# Nanobody substitutions against a Chloroflexota nucleotidyltransferase domain-containing protein

Target sequence: MPNQTVQQAIQMMVERLVARFDPEQIILFGSQARESANPASDVDLLVIMPFSGSKRAKQLEMRVALRDITIPKDIILATPDEVTRRRDIVGTIIRPALREGKVLYARSPE

Starting nanobody, numbered sequentially along the chain: QVQLVETGGGLVQPGGSLRLSCTASGFPLRNYMMTWYRQAPGKQRELVAVISVDGRSTNYTDSVRGRFTISRDNTKNMVYLQMNSLKPEDTAVYYCNVFGGGSWGQGTQVTVSS

Predicted structure:
């Protein structure tokens, strides 16, 4: 589990991402999701949502929205379809995120 | 505005049981990974238990594993902590929150004393 300061920063990011982008899910992955997380490790978030246009532009928009939260972080955007296609492909970021990650937020089904 | 409300605390003898409840108005707990924390006098707030959004995955700090059970009812927007085999070391104010903590409620006092 991340330390208390890192946990608070993650929660701030989740709240802002939910409010600004209305994602379907947010998953914490990488070292901060593991039992032995180093407080200085990057926070890796997988944000799952549909979008049109450039993935890189949308990811940049998210990073700009979070830039005042100064902990080291990486934001990876994927569509639900990409997640389905890539969840079992070795070497992708998505596969370890789904296998080892912690779902911090999921929108309720309609 | 978010208001987390913890209930179910009280005074209990060692070996006893209590069930804590967590609810919120204006906030969909059901959408978030939820956590119980506790804070004993003079100590920092510590994580006790965590439950996944869908309720299928749980984890606990070592000192309570096997004695406490976190659960949730997403249709009622509620989170619970069943506390069995209580020990004096479990005495604390108990809080629920999203993972990482946002605005804290007042908590509910659990006191385990002979």
């Amino acid at each position: 589990m991340p330390n208390q300061t890192v946990q608070q920063a993650i929660q701030m990011m989740v709240e802002r991402l939910v409010a600004r982008f209305d994602p379907e899910q947010i998953i914490l992955f990488g070292s901060q999701a593991r039992e032995s997380a180093n407080p200085a490790s990057d926070v890796d978030l997988l944000v799952i949502m549909p979008f049109s246009g450039s993935k890189r532009a949308k990811q940049l928009e998210m990073r700009v929205a979070l830039r005042d939260i100064t902990i080291p972080k990486d934001i990876i955007l994927a569509t639900p379809d990409e997640v389905t296609r890539r969840r079992d492909i070795v070497g992708t970021i998505i596969r370890p995120a789904l296998r080892e990650g912690k779902v911090l937020y999921a929108r309720s089904p309609e | 505005q978010v208001q987390l409300v913890e209930t179910g605390g009280g005074l209990v003898q060692p070996g006893g049981s209590l069930r804590l409840s967590c609810t919120a108005s204006g906030f969909p707990l059901r959408n978030y990974m939820m956590t119980w924390y506790r804070q004993a006098p003079g100590k920092q707030r510590e994580l006790v238990a965590v439950i996944s959004v869908d309720g299928r995955s749980t984890n606990y700090t070592d000192s309570v594993r096997g004695r406490f059970t976190i659960s949730r009812d997403n249709t009622k927007n509620m989170v619970y902590l069943q506390m069995n085999s209580l020990k004096p070391e479990d005495t604390a104010v108990y809080y629920c929150n999203v993972f990482g903590g946002g605005s804290w409620g007042q908590g509910t006092q659990v006191t385990v004393s002979s």

All structures and changes in binding here are computed, and none has been checked by measurement.

## Glycine 102 to glutamine

The starting nanobody is the first template, and its Gly102, in CDR3, makes no lasting target contact. With glutamine in place, predicted binding rises.

Gln102 rests against the target's Gln8. Meanwhile, the binder's Phe99 picks up target Ile10, and its Leu47 loses target Met1. The added side chain probably helps by reaching a helix that glycine leaves untouched. This mutant becomes the template.

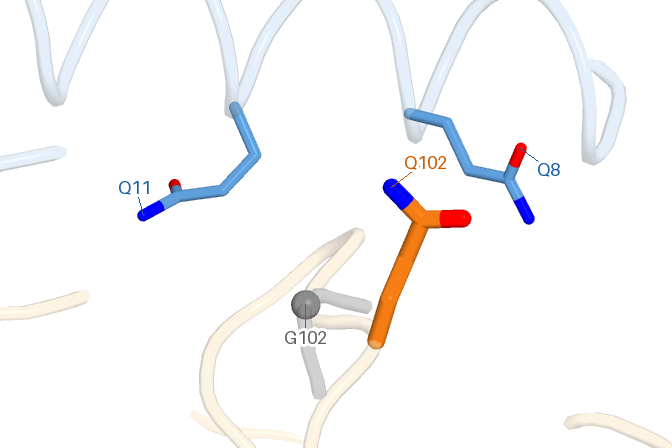
Glycine 102 to glutamine near target Gln8 and Gln11, with old side chains gray, new ones orange and target residues blue. In every panel, a dashed line is a polar contact in that particular model; the text goes by what most predictions agree on, which may be fewer bonds.

## Valine 98 to serine, phenylalanine 99 to tryptophan, glutamine 102 to serine

In CDR3, Val98 touches the target's Gln11, Phe99 its Met1, Pro2, Gln7 and Ile10, and Gln102 its Gln8. Honestly, this mutant looks like an improvement in the predictions.

Trp99 contacts target Pro2, Gln7, Ile10, Leu28 and Leu104. Ser98 only grazes Gln11, Ser102 keeps Gln8, and the binder's Leu47 regains Met1. The larger ring plausibly fills a greasy patch better, though its contribution can't be separated from the serines'. All three substitutions carry forward.

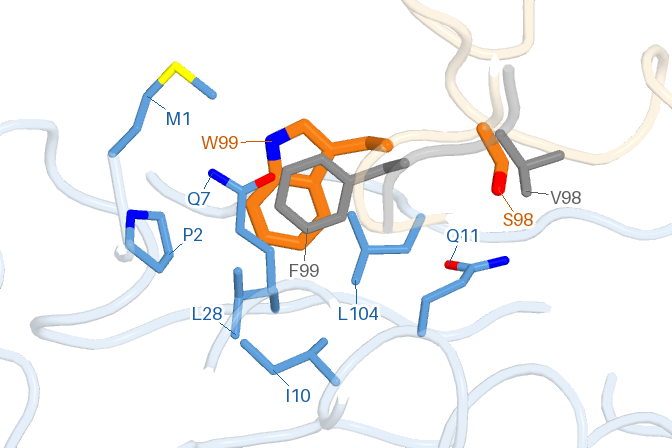
Phenylalanine 99 to tryptophan and valine 98 to serine, with target Pro2, Gln7, Ile10, Gln11, Leu28 and Leu104.

## Phenylalanine 27 to histidine, asparagine 31 to aspartate, serine 98 to glutamine

Phe27 in CDR1 brushes target Gln11 and Glu15, and Ser98 brushes Gln11. Asn31, also in CDR1, lies against target Tyr105 and hydrogen-bonds to Ala106 and Ser108. Together, the substitutions weaken predicted binding.

His27 has no persistent contact, Gln98 skims Gln11 and Glu15, and the binder's Leu47 loses Met1. Asp31 keeps its backbone bond to Ala106, still bonds to Ser108 and adds contact with Arg107. The contacts point to no clear culprit, and the template stays.

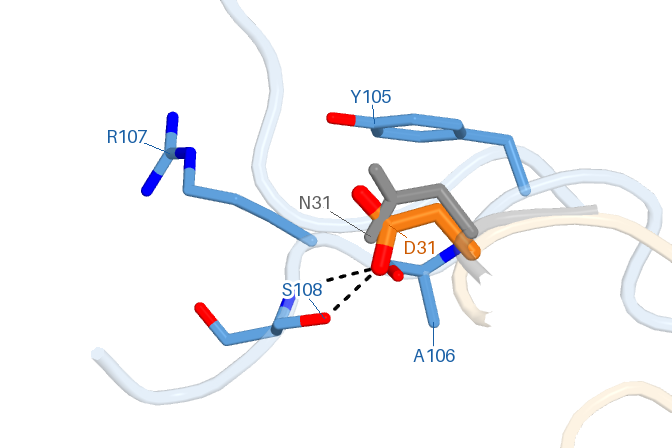
Asparagine 31 to aspartate beside target Tyr105, Ala106, Arg107 and Ser108.

## Arginine 56 to glycine, glycine 101 to asparagine

Arg56 in CDR2 has no stable target contact, while Gly101 in CDR3 just reaches target Gln11. With both substitutions in place, computed binding rises.

Gly56 makes no contact either, but Asn101 hydrogen-bonds to Gln11 through its backbone. The binder's Ser102 now bonds to target Glu15 through both backbone and side chain. CDR3 may be settling better against the helix, although neither substitution is tested alone. This is the new template.

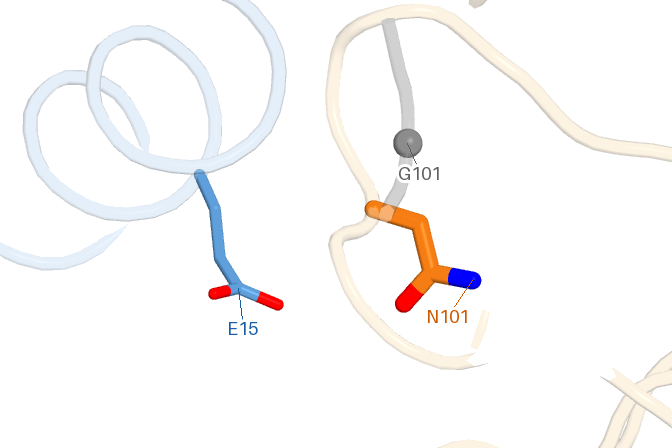
Glycine 101 to asparagine near target Glu15, with the old binder overlaid on the new pose.

## Tyrosine 32 to valine, asparagine 101 to arginine

Tyr32 in CDR1 lies against target Tyr105, and Asn101 makes the backbone bond to Gln11. This mutant looks like a big step backward in the modelling.

No reliable bound arrangement emerges, so there are no new contacts to read. Losing an aromatic partner for Tyr105 could hurt, as could forcing a long arginine into CDR3. Neither substitution is kept.

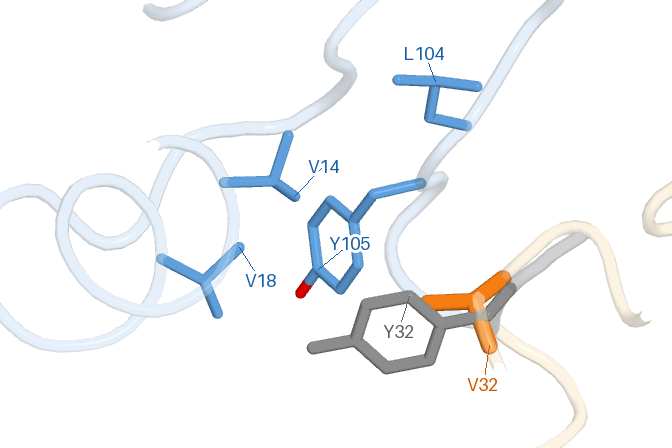
Tyrosine 32 to valine, overlaid on the template's pose, with target Val14, Val18, Leu104 and Tyr105.

## Serine 57 to aspartate

Ser57 in CDR2 has no regular target partner. Serine 57 to aspartate has essentially no effect on predicted binding.

Asp57 finds no partner either, so its charge presumably sits too far away to matter. The template keeps serine.

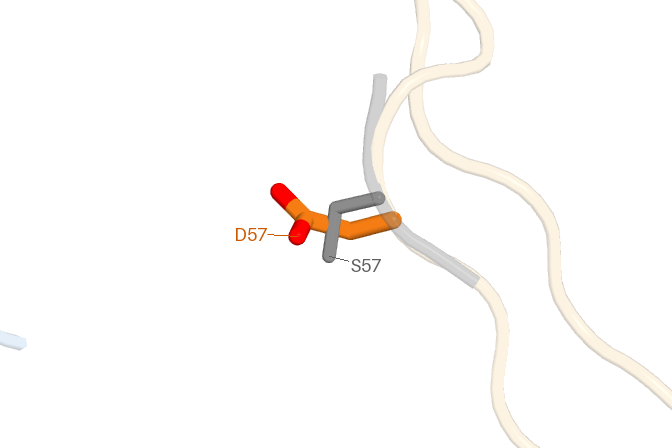
Serine 57 to aspartate, with no target residue close enough to draw.

## Proline 28 to threonine

Pro28 in CDR1 makes no sustained contact with the target. With threonine in place, modelled binding stays about level.

Thr28 also stays clear, and the loop apparently doesn't depend on proline's rigidity. The template is unchanged.

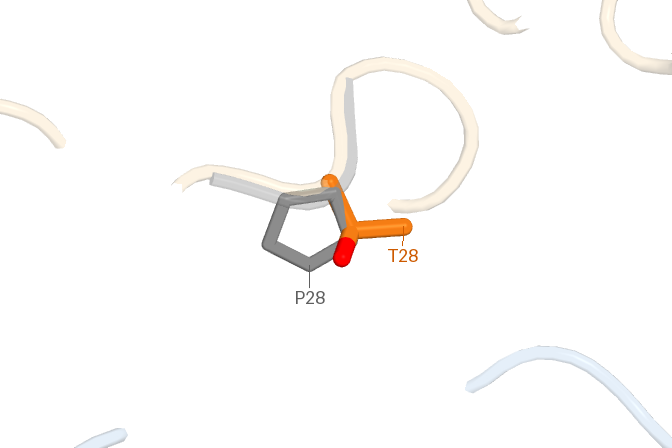
Proline 28 to threonine, with no target residue within drawing range.

## Asparagine 31 to aspartate, asparagine 101 to glycine

Asn31 now touches target Tyr105, Ala106 and Arg107 and hydrogen-bonds to Ala106 and Ser108, while Asn101 bonds to Gln11. Honestly, the predictions make this mutant look like a major step backward.

The complex can't be modelled with confidence. Aspartate lacks asparagine's side-chain hydrogen-bond donor, and glycine may loosen CDR3. Both mutants carrying Asp31 fare worse, but each has other changes, so the blame is uncertain. The template stands.

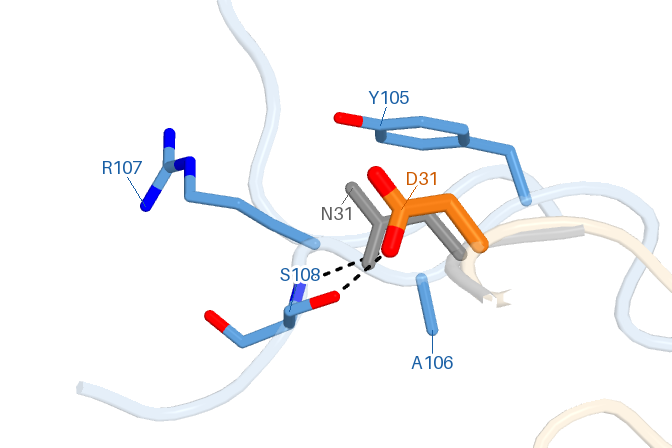
Asparagine 31 to aspartate, shown with target Tyr105 through Ser108.

## Serine 102 to lysine

Ser102 touches target Met12 and makes its backbone and side-chain bonds to Glu15. Serine 102 to lysine sharply weakens predicted binding.

Lys102 forms a salt bridge with Glu15, but the earlier hydrogen bonds and Met12 contact disappear, and the binder's Asn31 loses its packing against Ala106. An exposed, flexible salt bridge is probably a poor trade for a small hydroxyl holding the loop close. Serine stays.

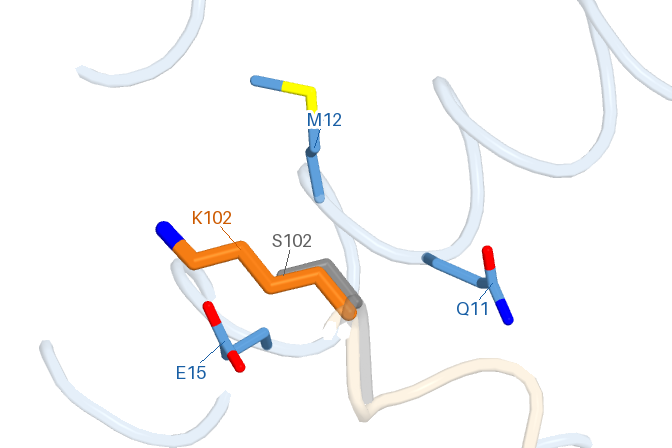
Serine 102 to lysine among target Gln11, Met12 and Glu15.

## Valine 53 to alanine, asparagine 101 to lysine, serine 102 to tyrosine

Val53 in CDR2 contacts target Val103, Asn101 bonds to Gln11, and Ser102 engages Met12 and Glu15. With these three substitutions in place, computed binding falls steeply.

Ala53 touches Val103 and Tyr105 and gains a backbone bond to Val103. Lys101 touches Gln11 and forms a salt bridge with Glu15, while Tyr102 merely grazes Gln11. The binder's framework Tyr37 loses its packing on Gln7. Losing the hydrogen bonds at 101 and 102 likely outweighs the gains, and the mutant is dropped.

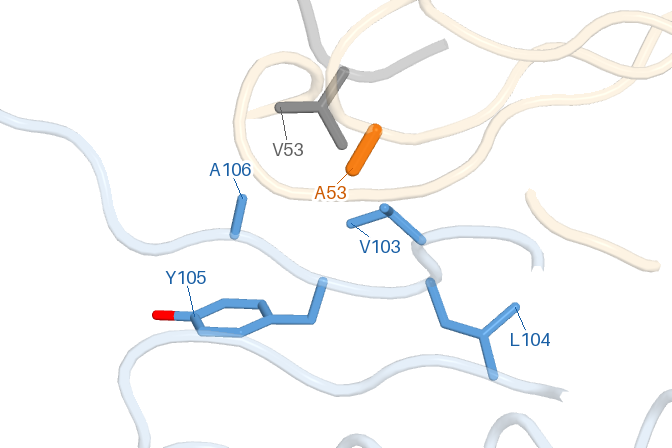
Valine 53 to alanine beside target Val103, Leu104, Tyr105 and Ala106.

## Tryptophan 99 to phenylalanine, serine 102 to glycine

Trp99 covers target Met1, Pro2, Gln7, Ile10 and Leu104, and Ser102 holds Met12 and Glu15. This mutant looks like a large step backward, as modelled.

Phe99 keeps Gln7, Ile10 and Leu104 and adds Gln11, but loses Met1 and Pro2. Gly102 hardly reaches Glu15. Both the smaller ring and the missing hydroxyl could contribute. The template remains.

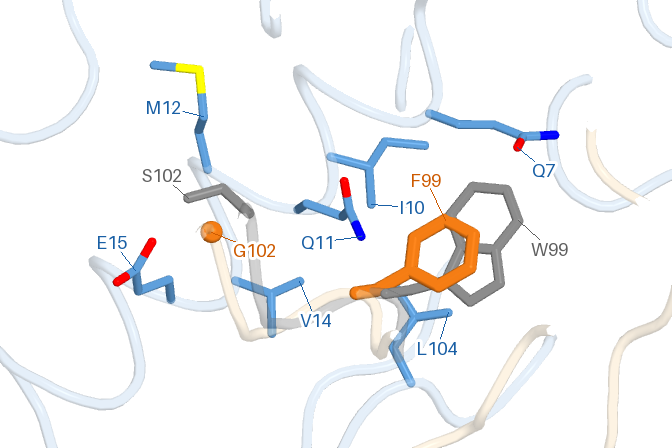
Tryptophan 99 to phenylalanine and serine 102 to glycine, with target Gln7, Ile10, Gln11, Met12, Glu15 and Leu104.

## Asparagine 31 to lysine, asparagine 97 to arginine, glycine 100 to aspartate

Asn31 grips target Tyr105 through Ser108. In CDR3, Asn97 brushes Gln11, and Gly100 brushes Gln11, Val14 and Glu15. The combination greatly weakens predicted binding.

No trustworthy pose results. Lys31 might be repelled by target Arg107, or Asp100 by Glu15, and Arg97 adds bulk, but these are guesses. Nothing carries forward.

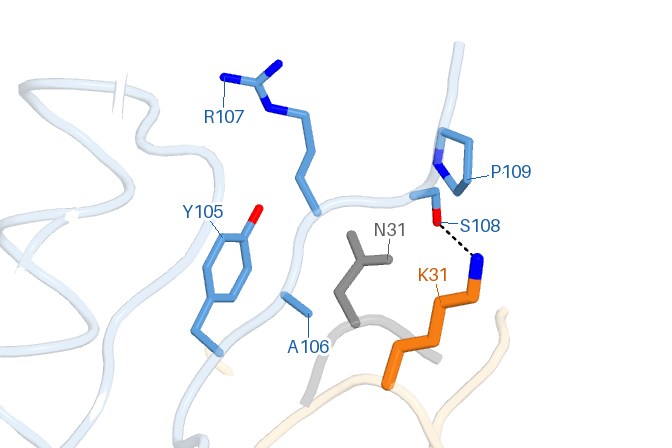
Asparagine 31 to lysine near target Tyr105 through Pro109.

## Glycine 100 to alanine

Gly100 makes only light contact with target Gln11, Val14 and Glu15. With alanine in place, predicted binding drops heavily.

Ala100 presses against Val14, and the binder's Ser102 loses its backbone bond to Glu15. Even a methyl group seems to displace the loop, either through crowding or because this turn needs glycine's backbone freedom. Glycine stays.

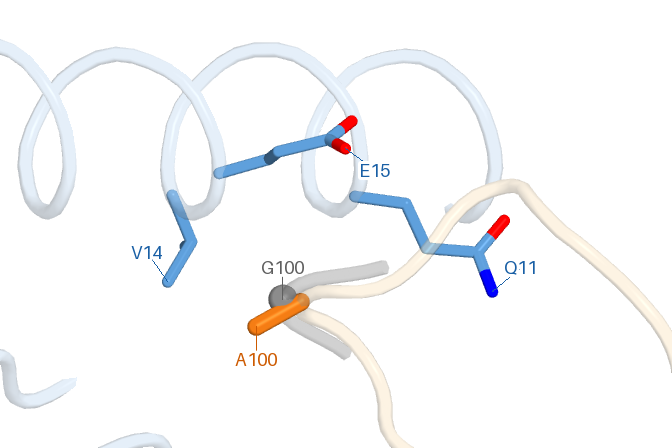
Glycine 100 to alanine facing target Gln11, Val14 and Glu15.

## Glycine 100 to histidine

The template's Gly100 again lies lightly against target Gln11, Val14 and Glu15. Honestly, the histidine mutant looks like a severe step backward in the predictions.

Its bound position is too uncertain to assign contacts. If a methyl group disturbs this spot, an imidazole ring would be expected to fit poorly too. The template is retained.

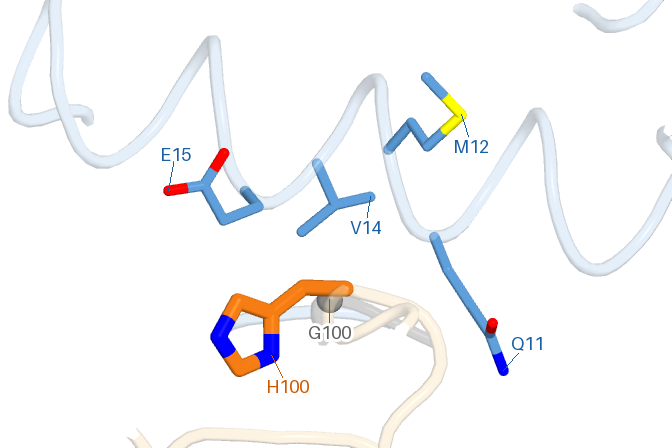
Glycine 100 to histidine with target Gln11, Met12, Val14 and Glu15.

## Tyrosine 32 to phenylalanine, glycine 100 to leucine, serine 102 to proline

Tyr32 meets target Tyr105, Gly100 skims the helix around Val14, and Ser102 bonds to Glu15. These substitutions strongly weaken modelled binding.

There is no dependable pose. Leu100 is suspect given the other results at that position, and Pro102 has neither the backbone NH nor the hydroxyl to offer Glu15. The effect of Phe32 can't be read, and all three are discarded.

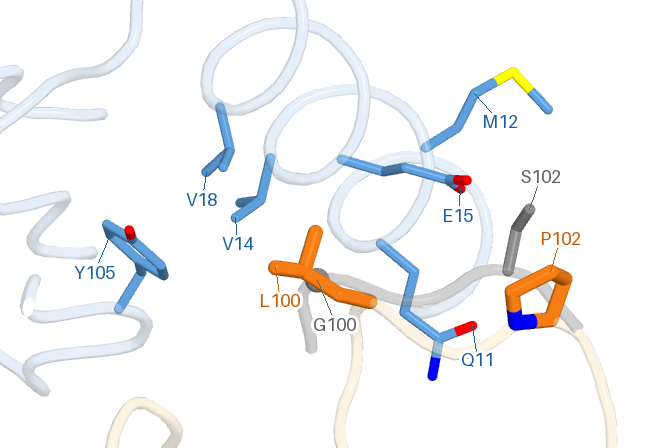
Glycine 100 to leucine and serine 102 to proline, with target Gln11, Met12, Val14, Glu15, Val18 and Tyr105.

## Methionine 33 to serine, asparagine 101 to glutamine

Met33 in CDR1 lies against the target's Lys102 and Leu104 and pairs backbones with Leu104. Asn101 bonds to Gln11. With both substitutions in place, predicted binding falls a long way.

Ser33 and Gln101 preserve those backbone bonds, but the packing from position 33 vanishes, and the binder's Ser102 loses its backbone bond to Glu15. Lost nonpolar contact, a shifted CDR3, or both may be responsible. The template stays.

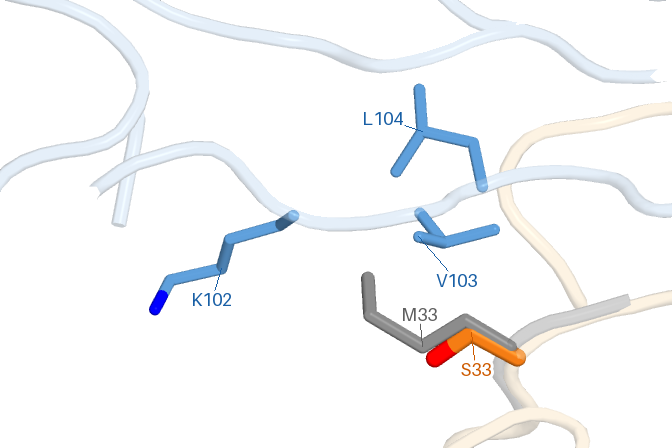
Methionine 33 to serine beside target Lys102, Val103 and Leu104.

## What this target wants from a binder

The best design is the template from the fourth mutant, carrying Gly56, Ser98, Trp99, Asn101 and Ser102. It is predicted to bind far better than the start, with a confidently modelled interface.

Final sequence: QVQLVETGGGLVQPGGSLRLSCTASGFPLRNYMMTWYRQAPGKQRELVAVISVDGGSTNYTDSVRGRFTISRDNTKNMVYLQMNSLKPEDTAVYYCNSWGNSSWGQGTQVTVSS

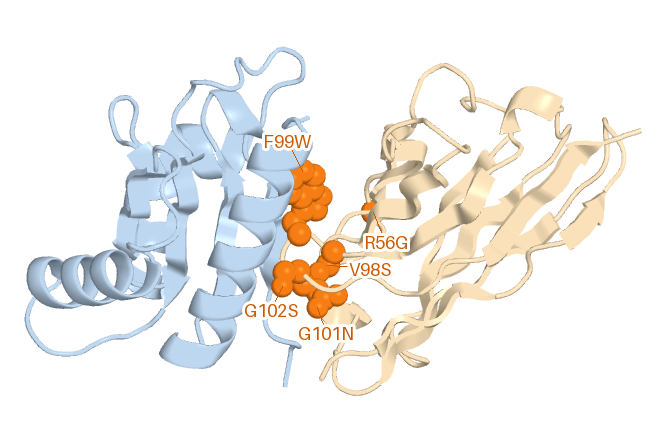
The whole final complex, with the target pale blue, the binder pale orange and side chains that differ from the start as orange spheres.

The predictions favor a binder that grips both the target's N-terminal helix and its strand from Lys102 to Ala106. Along that strand and the following loop, they favor the binder's hydrogen-bonding Asn31, aromatic Tyr32 and nonpolar Met33, with Val53 beside target Val103. These are only changed in combinations, so their individual importance is uncertain.

On the helix side, they favor a large aromatic at binder position 99, spanning target Met1, Pro2, Ile10 and Leu104. Small polar residues suit 98 and 101, whose backbones bond to Gln11, and serine suits 102, opposite Glu15. Framework Tyr37 and Leu47 add contacts with target Gln7 and Met1.

The clearest things to avoid, on these predictions, are a side chain at binder position 100 and trading Ser102's hydrogen bonds for a lysine salt bridge. Positions 28 and 57 tolerate the substitutions tried but offer no predicted gain.